The target is the Activator of Hsp90 ATPase homologue 1/2-like C-terminal domain-containing protein from Bacteroidota.

Target sequence: MNKNLKVTDQIEINSSIDKVWFALTDKEMIRQYFYGTEVNTDWKKGSPITFTGTWQGTSYEDKGFILETQKEKMIRHSYWSSFWGTAYDPDDTSTITYDLKKSDGQTVVTITQEGFKDEQSRDHSIGSWNGILNNLKTLVEK

Starting minibinder sequence: STEEEREEIKKIIYEITDIIWKRMEELFQKAFRGESDGPDGEDGALLAFLIILYMHLFRLVAQ

The two are predicted to dock like this:
């Protein structure tokens, strides 16, 4: 992965940090704002994390490991996407970090993804993260 | 030359994968808004097709 390729995006959510943390870690909430994706993990450092989706017999699986988790503060995990057209290599992955901060009665969520195979993959992630963050905000503020 | 042809084909493939990705994102957002006919409907069939095509094309460029 090219570690010089990065995405960072953030959003302010008018909700408490515990509610935003629940939305980031709850399987059913994730399915709603993360394009129907099913997440499977226990969120503990060292544990695997998988992301799956299925449409009419077509499926994908993205995966990695939890690198760090601090309740209501941050999650960091490695990431490989089946959409990249590469073979999975656990030593050659992207890194995704979610940071939560309290600000003036709101919660600020910052996402950073580092390491992409090429510029198009990074650019596609920019659009996807923006959509996901807006969906998260809509769902949590509902 | 053959190398020039290969680079032009690669550029075309990237243009196609970009269009497909944007269409997939539109379908995902449509589903989030509750406007989709669901995973077993026409939107789901189109999404399944686009995912297969995207992955196939992207594997060609990744080589």
């Amino acid at each position: 992965m090219n570690k010089n390729l990065k995405v960072t995006d953030q959003i302010e959510i008018n909700s408490s940090i515990d509610k935003v943390w629940f939305a980031l870690t709850d399987k059913e909430m994730i399915r709603q704002y993360f394009y129907g994706t099913e997440v499977n993990t226990d969120w503990k450092k060292g544990s695997p994390i998988t992301f799956t989706g299925t449409w009419q017999g077509t499926s994908y699986e993205d995966k990695g490991f939890i690198l760090e988790t601090q309740k209501e503060k941050m999650i960091r995990h490695s990431y490989w996407s089946s959409f990249w057209g590469t073979a999975y290599d656990p030593d050659d992955t992207s890194t995704i970090t979610y940071d939560l901060k309290k600000s003036d009665g709101q919660t600020v969520v910052t996402i950073t993804q580092e390491g992409f195979k090429d510029e198009q993959s990074r650019d596609h992630s920019i659009g996807s993260w923006n959509g996901i963050l807006n969906n998260l905000k809509t769902l949590v503020e509902k | 030359s053959t190398e020039e042809e290969r680079e032009e084909i690669k550029k075309i493939i990237y243009e196609i994968t970009d269009i497909i990705w944007k269409r997939m994102e539109e379908l995902f957002q449509k589903a989030f808004r509750g406007e989709s006919d669901g995973p077993d409907g026409e939107d789901g069939a189109l999404l399944a097709f686009l995912i297969i095509l995207y992955m196939h094309l992207f594997r060609l460029v990744a080589q």

All structures and outcomes here are computational predictions, untested by experiment.

The first mutant combines Y14N and I51K in the binder. Y14, in helix 1, hydrogen bonds to the target's D118 and Q120, while I51, in helix 2, rests against its W55, T58 and F83. Predicted binding is essentially unaffected, so the starting design remains the parent, the best design so far. N14 keeps Q120 but loses D118. K51 still touches W55 and F83 and hydrogen bonds to S82, so lysine's long hydrocarbon stem may stand in for isoleucine.

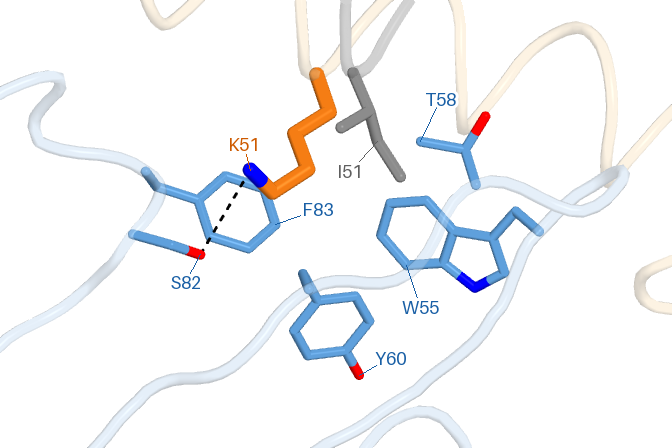
I51K beside target W55, S82 and F83, with the old side chain gray, the new one orange and target residues blue. Only one of the repeated predictions is pictured each time, with dashes for its possible hydrogen bonds; a bond that most other predictions lack is treated as absent in the text.

The next mutant carries M24Q, Q29D, D40V and I51A. In the parent, M24 and I51 both lie against target F83, Q29 grazes Y35, G131 and N135, and the backbone of loop residue D40 bonds to Q56. The set is likely very detrimental to binding, and no reliable pose emerges. Removing hydrophobic cover from F83 at two points is a plausible cause, though no substitution is isolated.

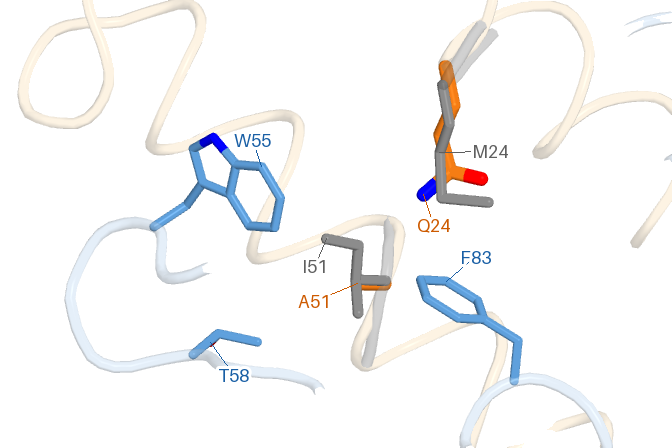
I51A and M24Q overlaid on the parent's pose, near target W55, T58 and F83.

Y14E, A48E, Y54G and F58H come together. Y14 holds the target's D118 and Q120, A48 touches W55, Y54 contacts F83 and H124, and F58 leans on W84 and K117. The modeled complex suggests that they loosen binding. E14 loses D118, E48 gains a hydrogen bond to T58, H58 shifts to F83, and G54 makes no lasting contact. Glycine may both leave a cavity and destabilize helix 2.

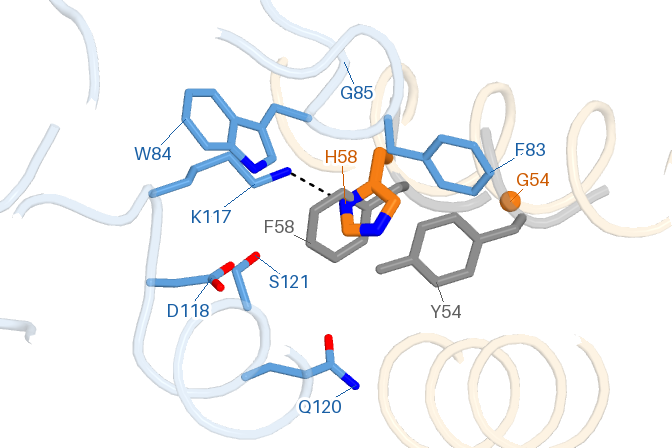
F58H and Y54G near target F83, W84 and K117.

L47D replaces a helix 2 leucine that sits against target W55. When it is applied, contact with the target should weaken sharply. The mutant has no dependable pose, probably because aspartate would have to shed water to bury its charge against the indole ring.

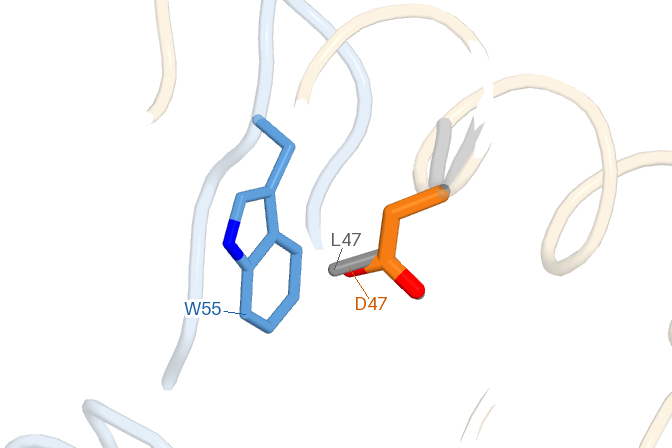
L47D overlaid on the parent's pose, beside target W55.

Here P39H and F58D are examined. The backbone of loop residue P39 bonds to target Q56, and F58 lies on W84 and K117. Predicted binding is diminished. D58 stays on W84, forms a salt bridge with K117 and bonds to the G85 backbone, but H39 and its neighbor D40 both let go of Q56. The new polar contacts may not repay the loss of the phenyl ring and the loop's grip.

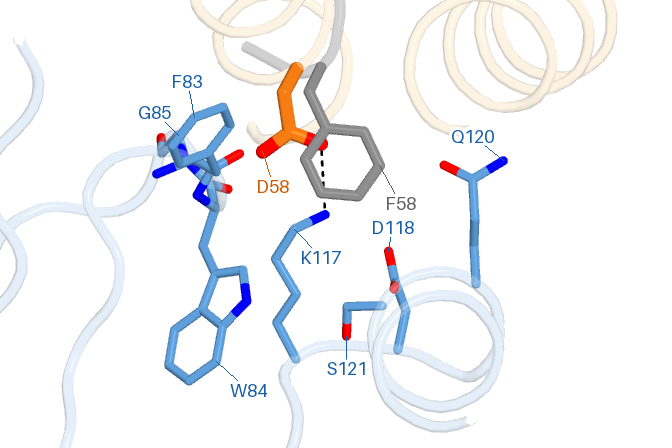
F58D near target W84, G85 and K117.

Another mutant joins W21F, P39L, I52V and M55W. Binder W21 contacts target F83 and bonds to the H124 backbone, P39 holds Q56, I52 touches T58, and M55 spans Y60, S82 and F83. Relative to the parent, this is likely detrimental to binding. F21, lacking the indole NH, only rests on H124. L39 trades Q56 for W55, and V52 keeps T58. The new tryptophan at 55 bonds to the S82 backbone but loses Y60. With M24 also leaving F83, poorer packing there may be responsible.

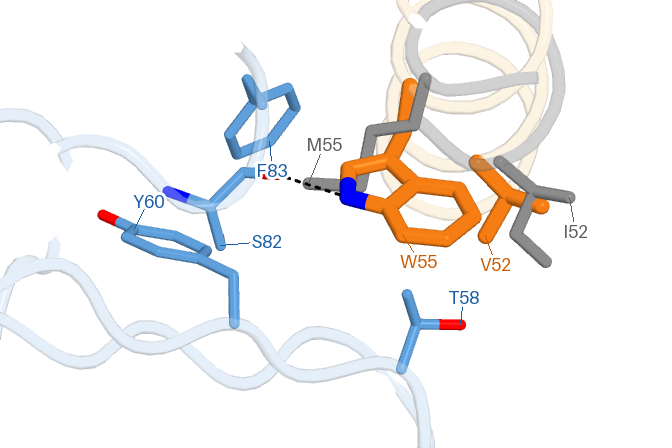
M55W and I52V near target T58, Y60, S82 and F83.

F32M is paired with A45I. Binder F32, in helix 1, nestles among the target's Q32, Y33, N135 and T138, while A45 only brushes Q56. The modeled complex suggests much looser binding. M32 reaches just Y35 and N135, and I45 presses on Q56, whose bond to binder G41 disappears. W21 and M24 also leave F83. Methionine may fill the site less well than a flat ring, or isoleucine may crowd the loop.

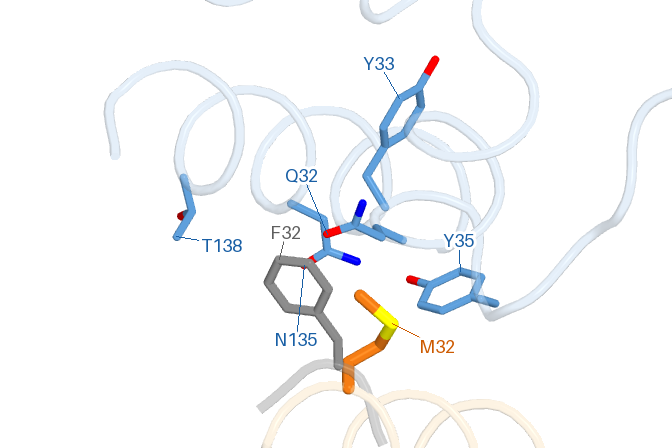
F32M among target Q32, Y33, Y35, N135 and T138.

P39H returns with G44L. P39 bonds to target Q56 through its backbone, and G44, in helix 2, skims W55 and Q56. With both applied, contact should weaken greatly. No credible pose is found. Since the earlier P39H mutant kept a pose, suspicion falls on leucine being too bulky at 44.

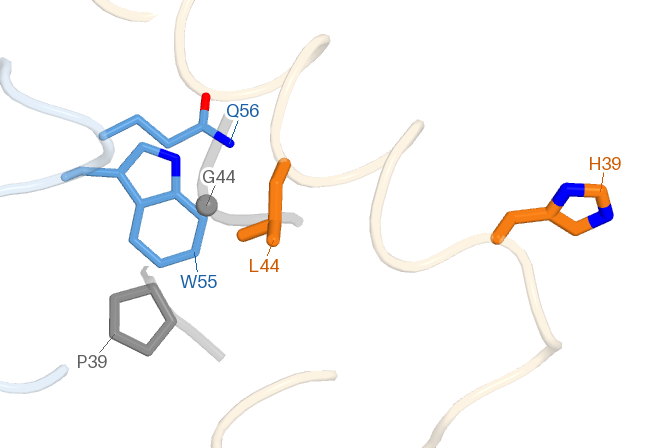
G44L and P39H near target W55 and Q56.

Here D18L is examined, replacing a helix 1 aspartate that hydrogen bonds to target H124. It reduces predicted binding. L18 touches H124 but cannot hydrogen bond to it, and nearby Y14, T17 and W21 lose bonds to Q120 and H124. New bonds to S128 and N135 do not compensate, suggesting that D18 helps organize this polar patch.

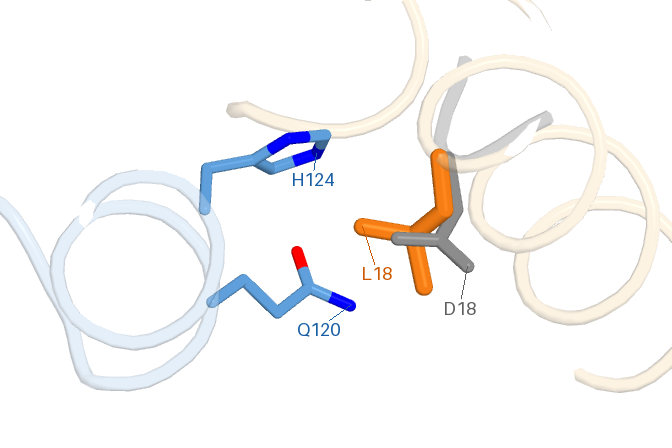
D18L beside target Q120 and H124.

The next mutant has T17Y, I51A, I52L and Y54V. T17 bonds to target Q120, I51 covers W55, T58 and F83, I52 meets T58, and Y54 contacts F83 and H124. The combination is likely unfavorable for binding. Y17 moves to H124 and L52 keeps T58, while A51 loses T58 and V54 loses H124. Shrinking two central side chains probably leaves the interface underfilled.

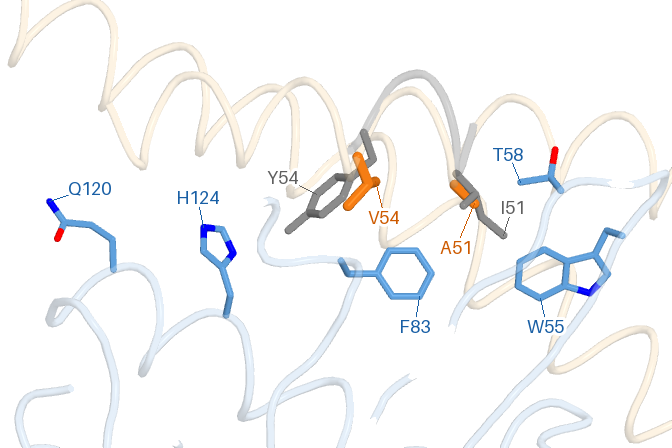
I51A and Y54V near target W55, T58, F83 and H124.

W21H, E25I, G41V and Y54L are made together. W21 and Y54 each engage target F83 and H124, E25 hydrogen bonds to S128, and the G41 backbone bonds to Q56. The modeling suggests far looser binding, with no trustworthy pose. Two large rings are lost, along with several hydrogen bonding groups, and valine may strain the loop. Their shares cannot be separated.

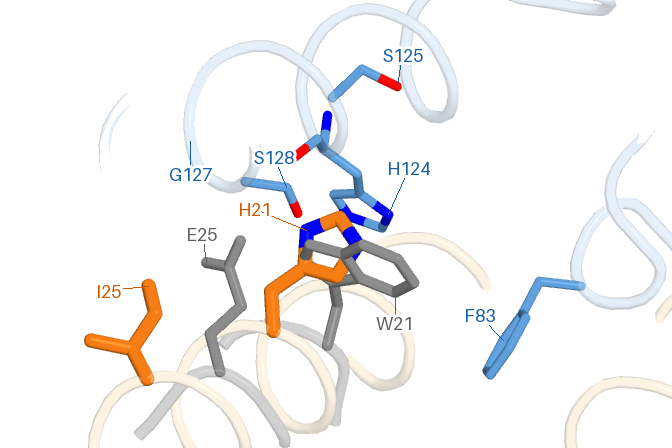
W21H and E25I overlaid on the parent's pose, near target F83, H124 and S128.

Y14R and Y54H replace two tyrosines, the first bonded to target D118 and Q120, the second set against F83 and H124. When they are applied, contact should persist largely unchanged, and the parent stays. R14 retains Q120, while H54 only grazes its former partners. New hydrogen bonds from binder D18, W21 and Q29 to target Q120, S128 and N135 may offset the loss.

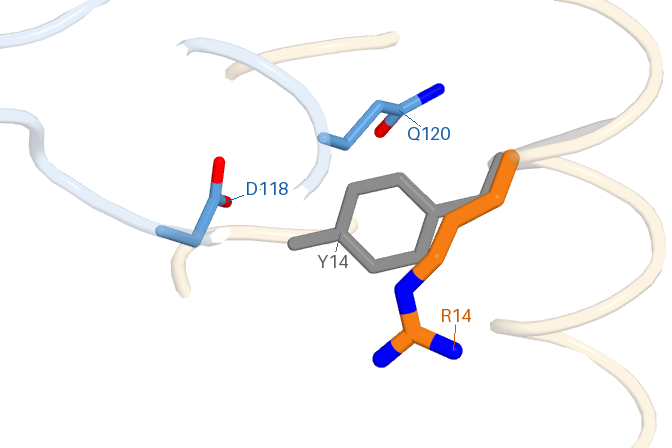
Y14R beside target D118 and Q120.

Here E25Q and F28M, both in helix 1, are examined. E25 bonds to the side chain and backbone of target S128, and F28 lies against Y35 and W55. Predicted binding is enhanced, and this mutant becomes the parent. Q25 keeps one bond to S128 and M28 keeps only Y35, while binder Q29 gains a bond to N135 and A48 reaches Q56. The substituted residues themselves lose contacts, so the contacts do not readily explain the gain.

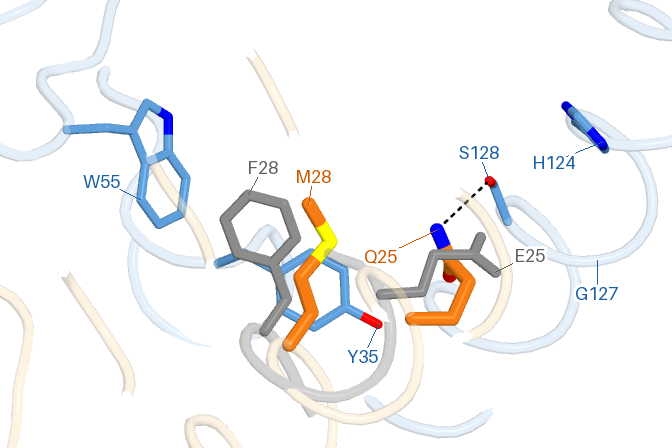
E25Q and F28M near target Y35, W55 and S128.

The new parent receives Y14R, G44A, I52R and M55R. Here Y14 contacts target Q120, G44 is just within reach of Q56, I52 brushes T58, and M55 rests on F83. The set is likely beneficial for binding, and all four are carried forward. R14 keeps Q120 and A44 settles against Q56. R52 hydrogen bonds to T58, and R55 bonds to the S59 backbone while staying on F83. Arginine's nonpolar stem and polar tip seem suited to this target strand, and alanine may steady helix 2, but none can be credited alone.

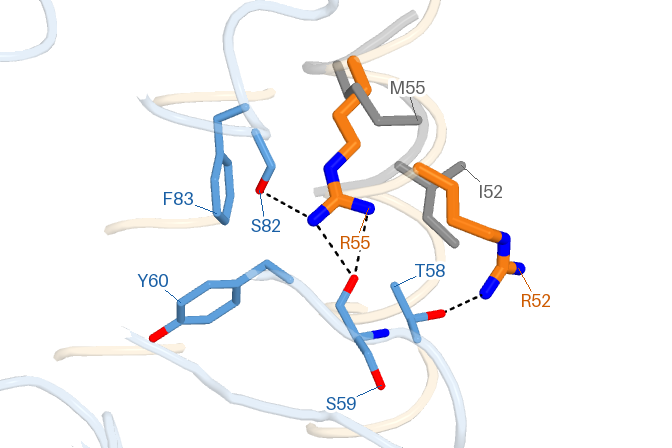
M55R and I52R near target T58, S59 and F83.

R23I, P39D, L47F and F58R follow. R23 has no lasting target contact, P39 bonds to target Q56, L47 sits on W55, and F58 now touches W84, Q120 and S121. The modeled complex suggests little change in binding, so the parent is retained. I23 and D39 make no stable contacts, and F47 stays on W55. R58 forms a salt bridge with D118 and bonds to Q120 and S121. Gains and losses may cancel.

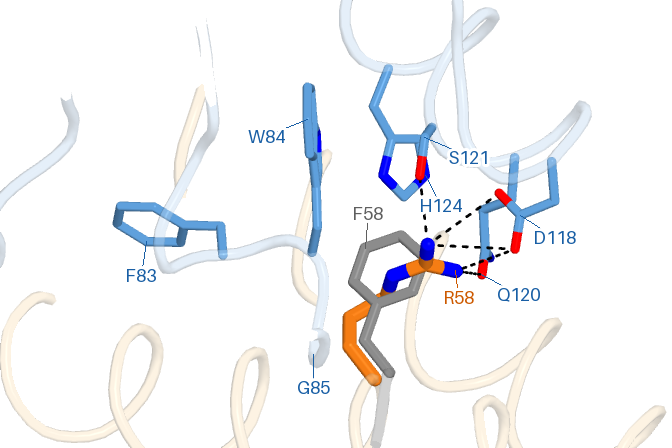
F58R near target W84, D118, Q120 and S121.

W21T is combined with D40T. In this parent, W21 lies across target H124 and G127, and D40 makes only glancing contact with Q56. With both applied, contact should weaken severely. No convincing pose remains. Threonine is too small to cover the target helix as tryptophan does, making it the likelier cause, though the loop change may contribute.

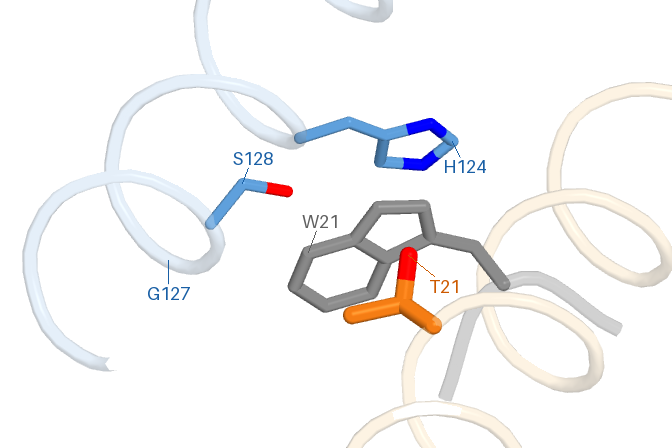
W21T overlaid on the parent's pose, near target H124, G127 and S128.

Here F58R is examined alone, replacing the ring that touches target W84, Q120 and S121. Predicted binding is enhanced, and the substitution is kept. R58 forms a salt bridge with D118 and a hydrogen bond to Q120, suggesting that a long cation suits this polar edge. Its three companions in the earlier mutant probably masked the benefit.

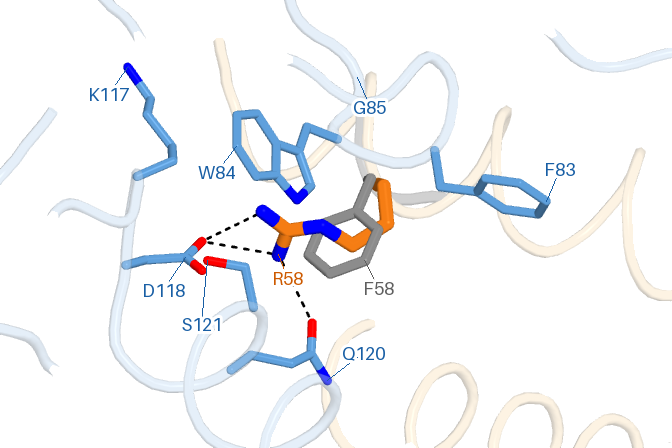
F58R near target W84, D118 and Q120.

The best design overall carries Y14R, E25Q, F28M, G44A, I52R, M55R and F58R. It is predicted to bind far better than the starting design, with a confidently modeled interface.

Final sequence: STEEEREEIKKIIREITDIIWKRMQELMQKAFRGESDGPDGEDAALLAFLIRLYRHLRRLVAQ

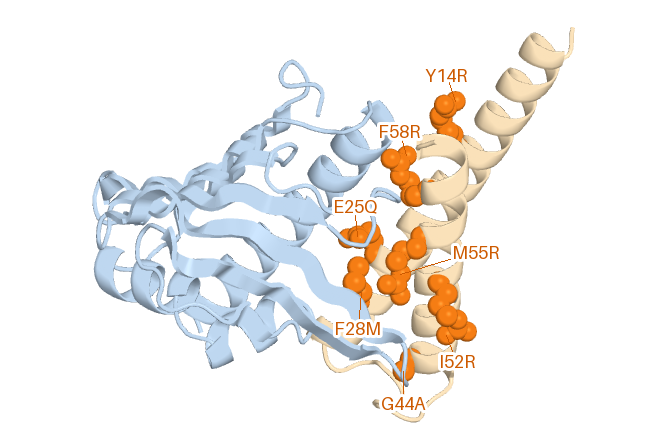
The final complex, with the target pale blue, the binder pale orange and side chains that differ from the start as orange spheres.

The predictions favor a hydrophobic center over target W55 and F83, supplied by binder M24, L47, I51 and Y54. Position 47 should stay nonpolar, while lysine at 51 and histidine at 54 appear tolerable. They also favor keeping W21 against target H124 and F32 near Y33, N135 and T138, although these were only replaced alongside other substitutions.

Around that center, the predictions favor polar partners: D18 for target H124 and Q120, and above all arginine at 58 for D118. Arginines at 52 and 55 for target T58 and S59, glutamine at 25 and methionine at 28 are supported only in combination, and position 14 is permissive. Near target Q56, they favor keeping P39 and G41, with a small residue at 44. The changes to avoid are a charge at 47, a hydrophobe at 18 and, less certainly, bulk at 44 or 45 and small side chains at 21, 51 or 54.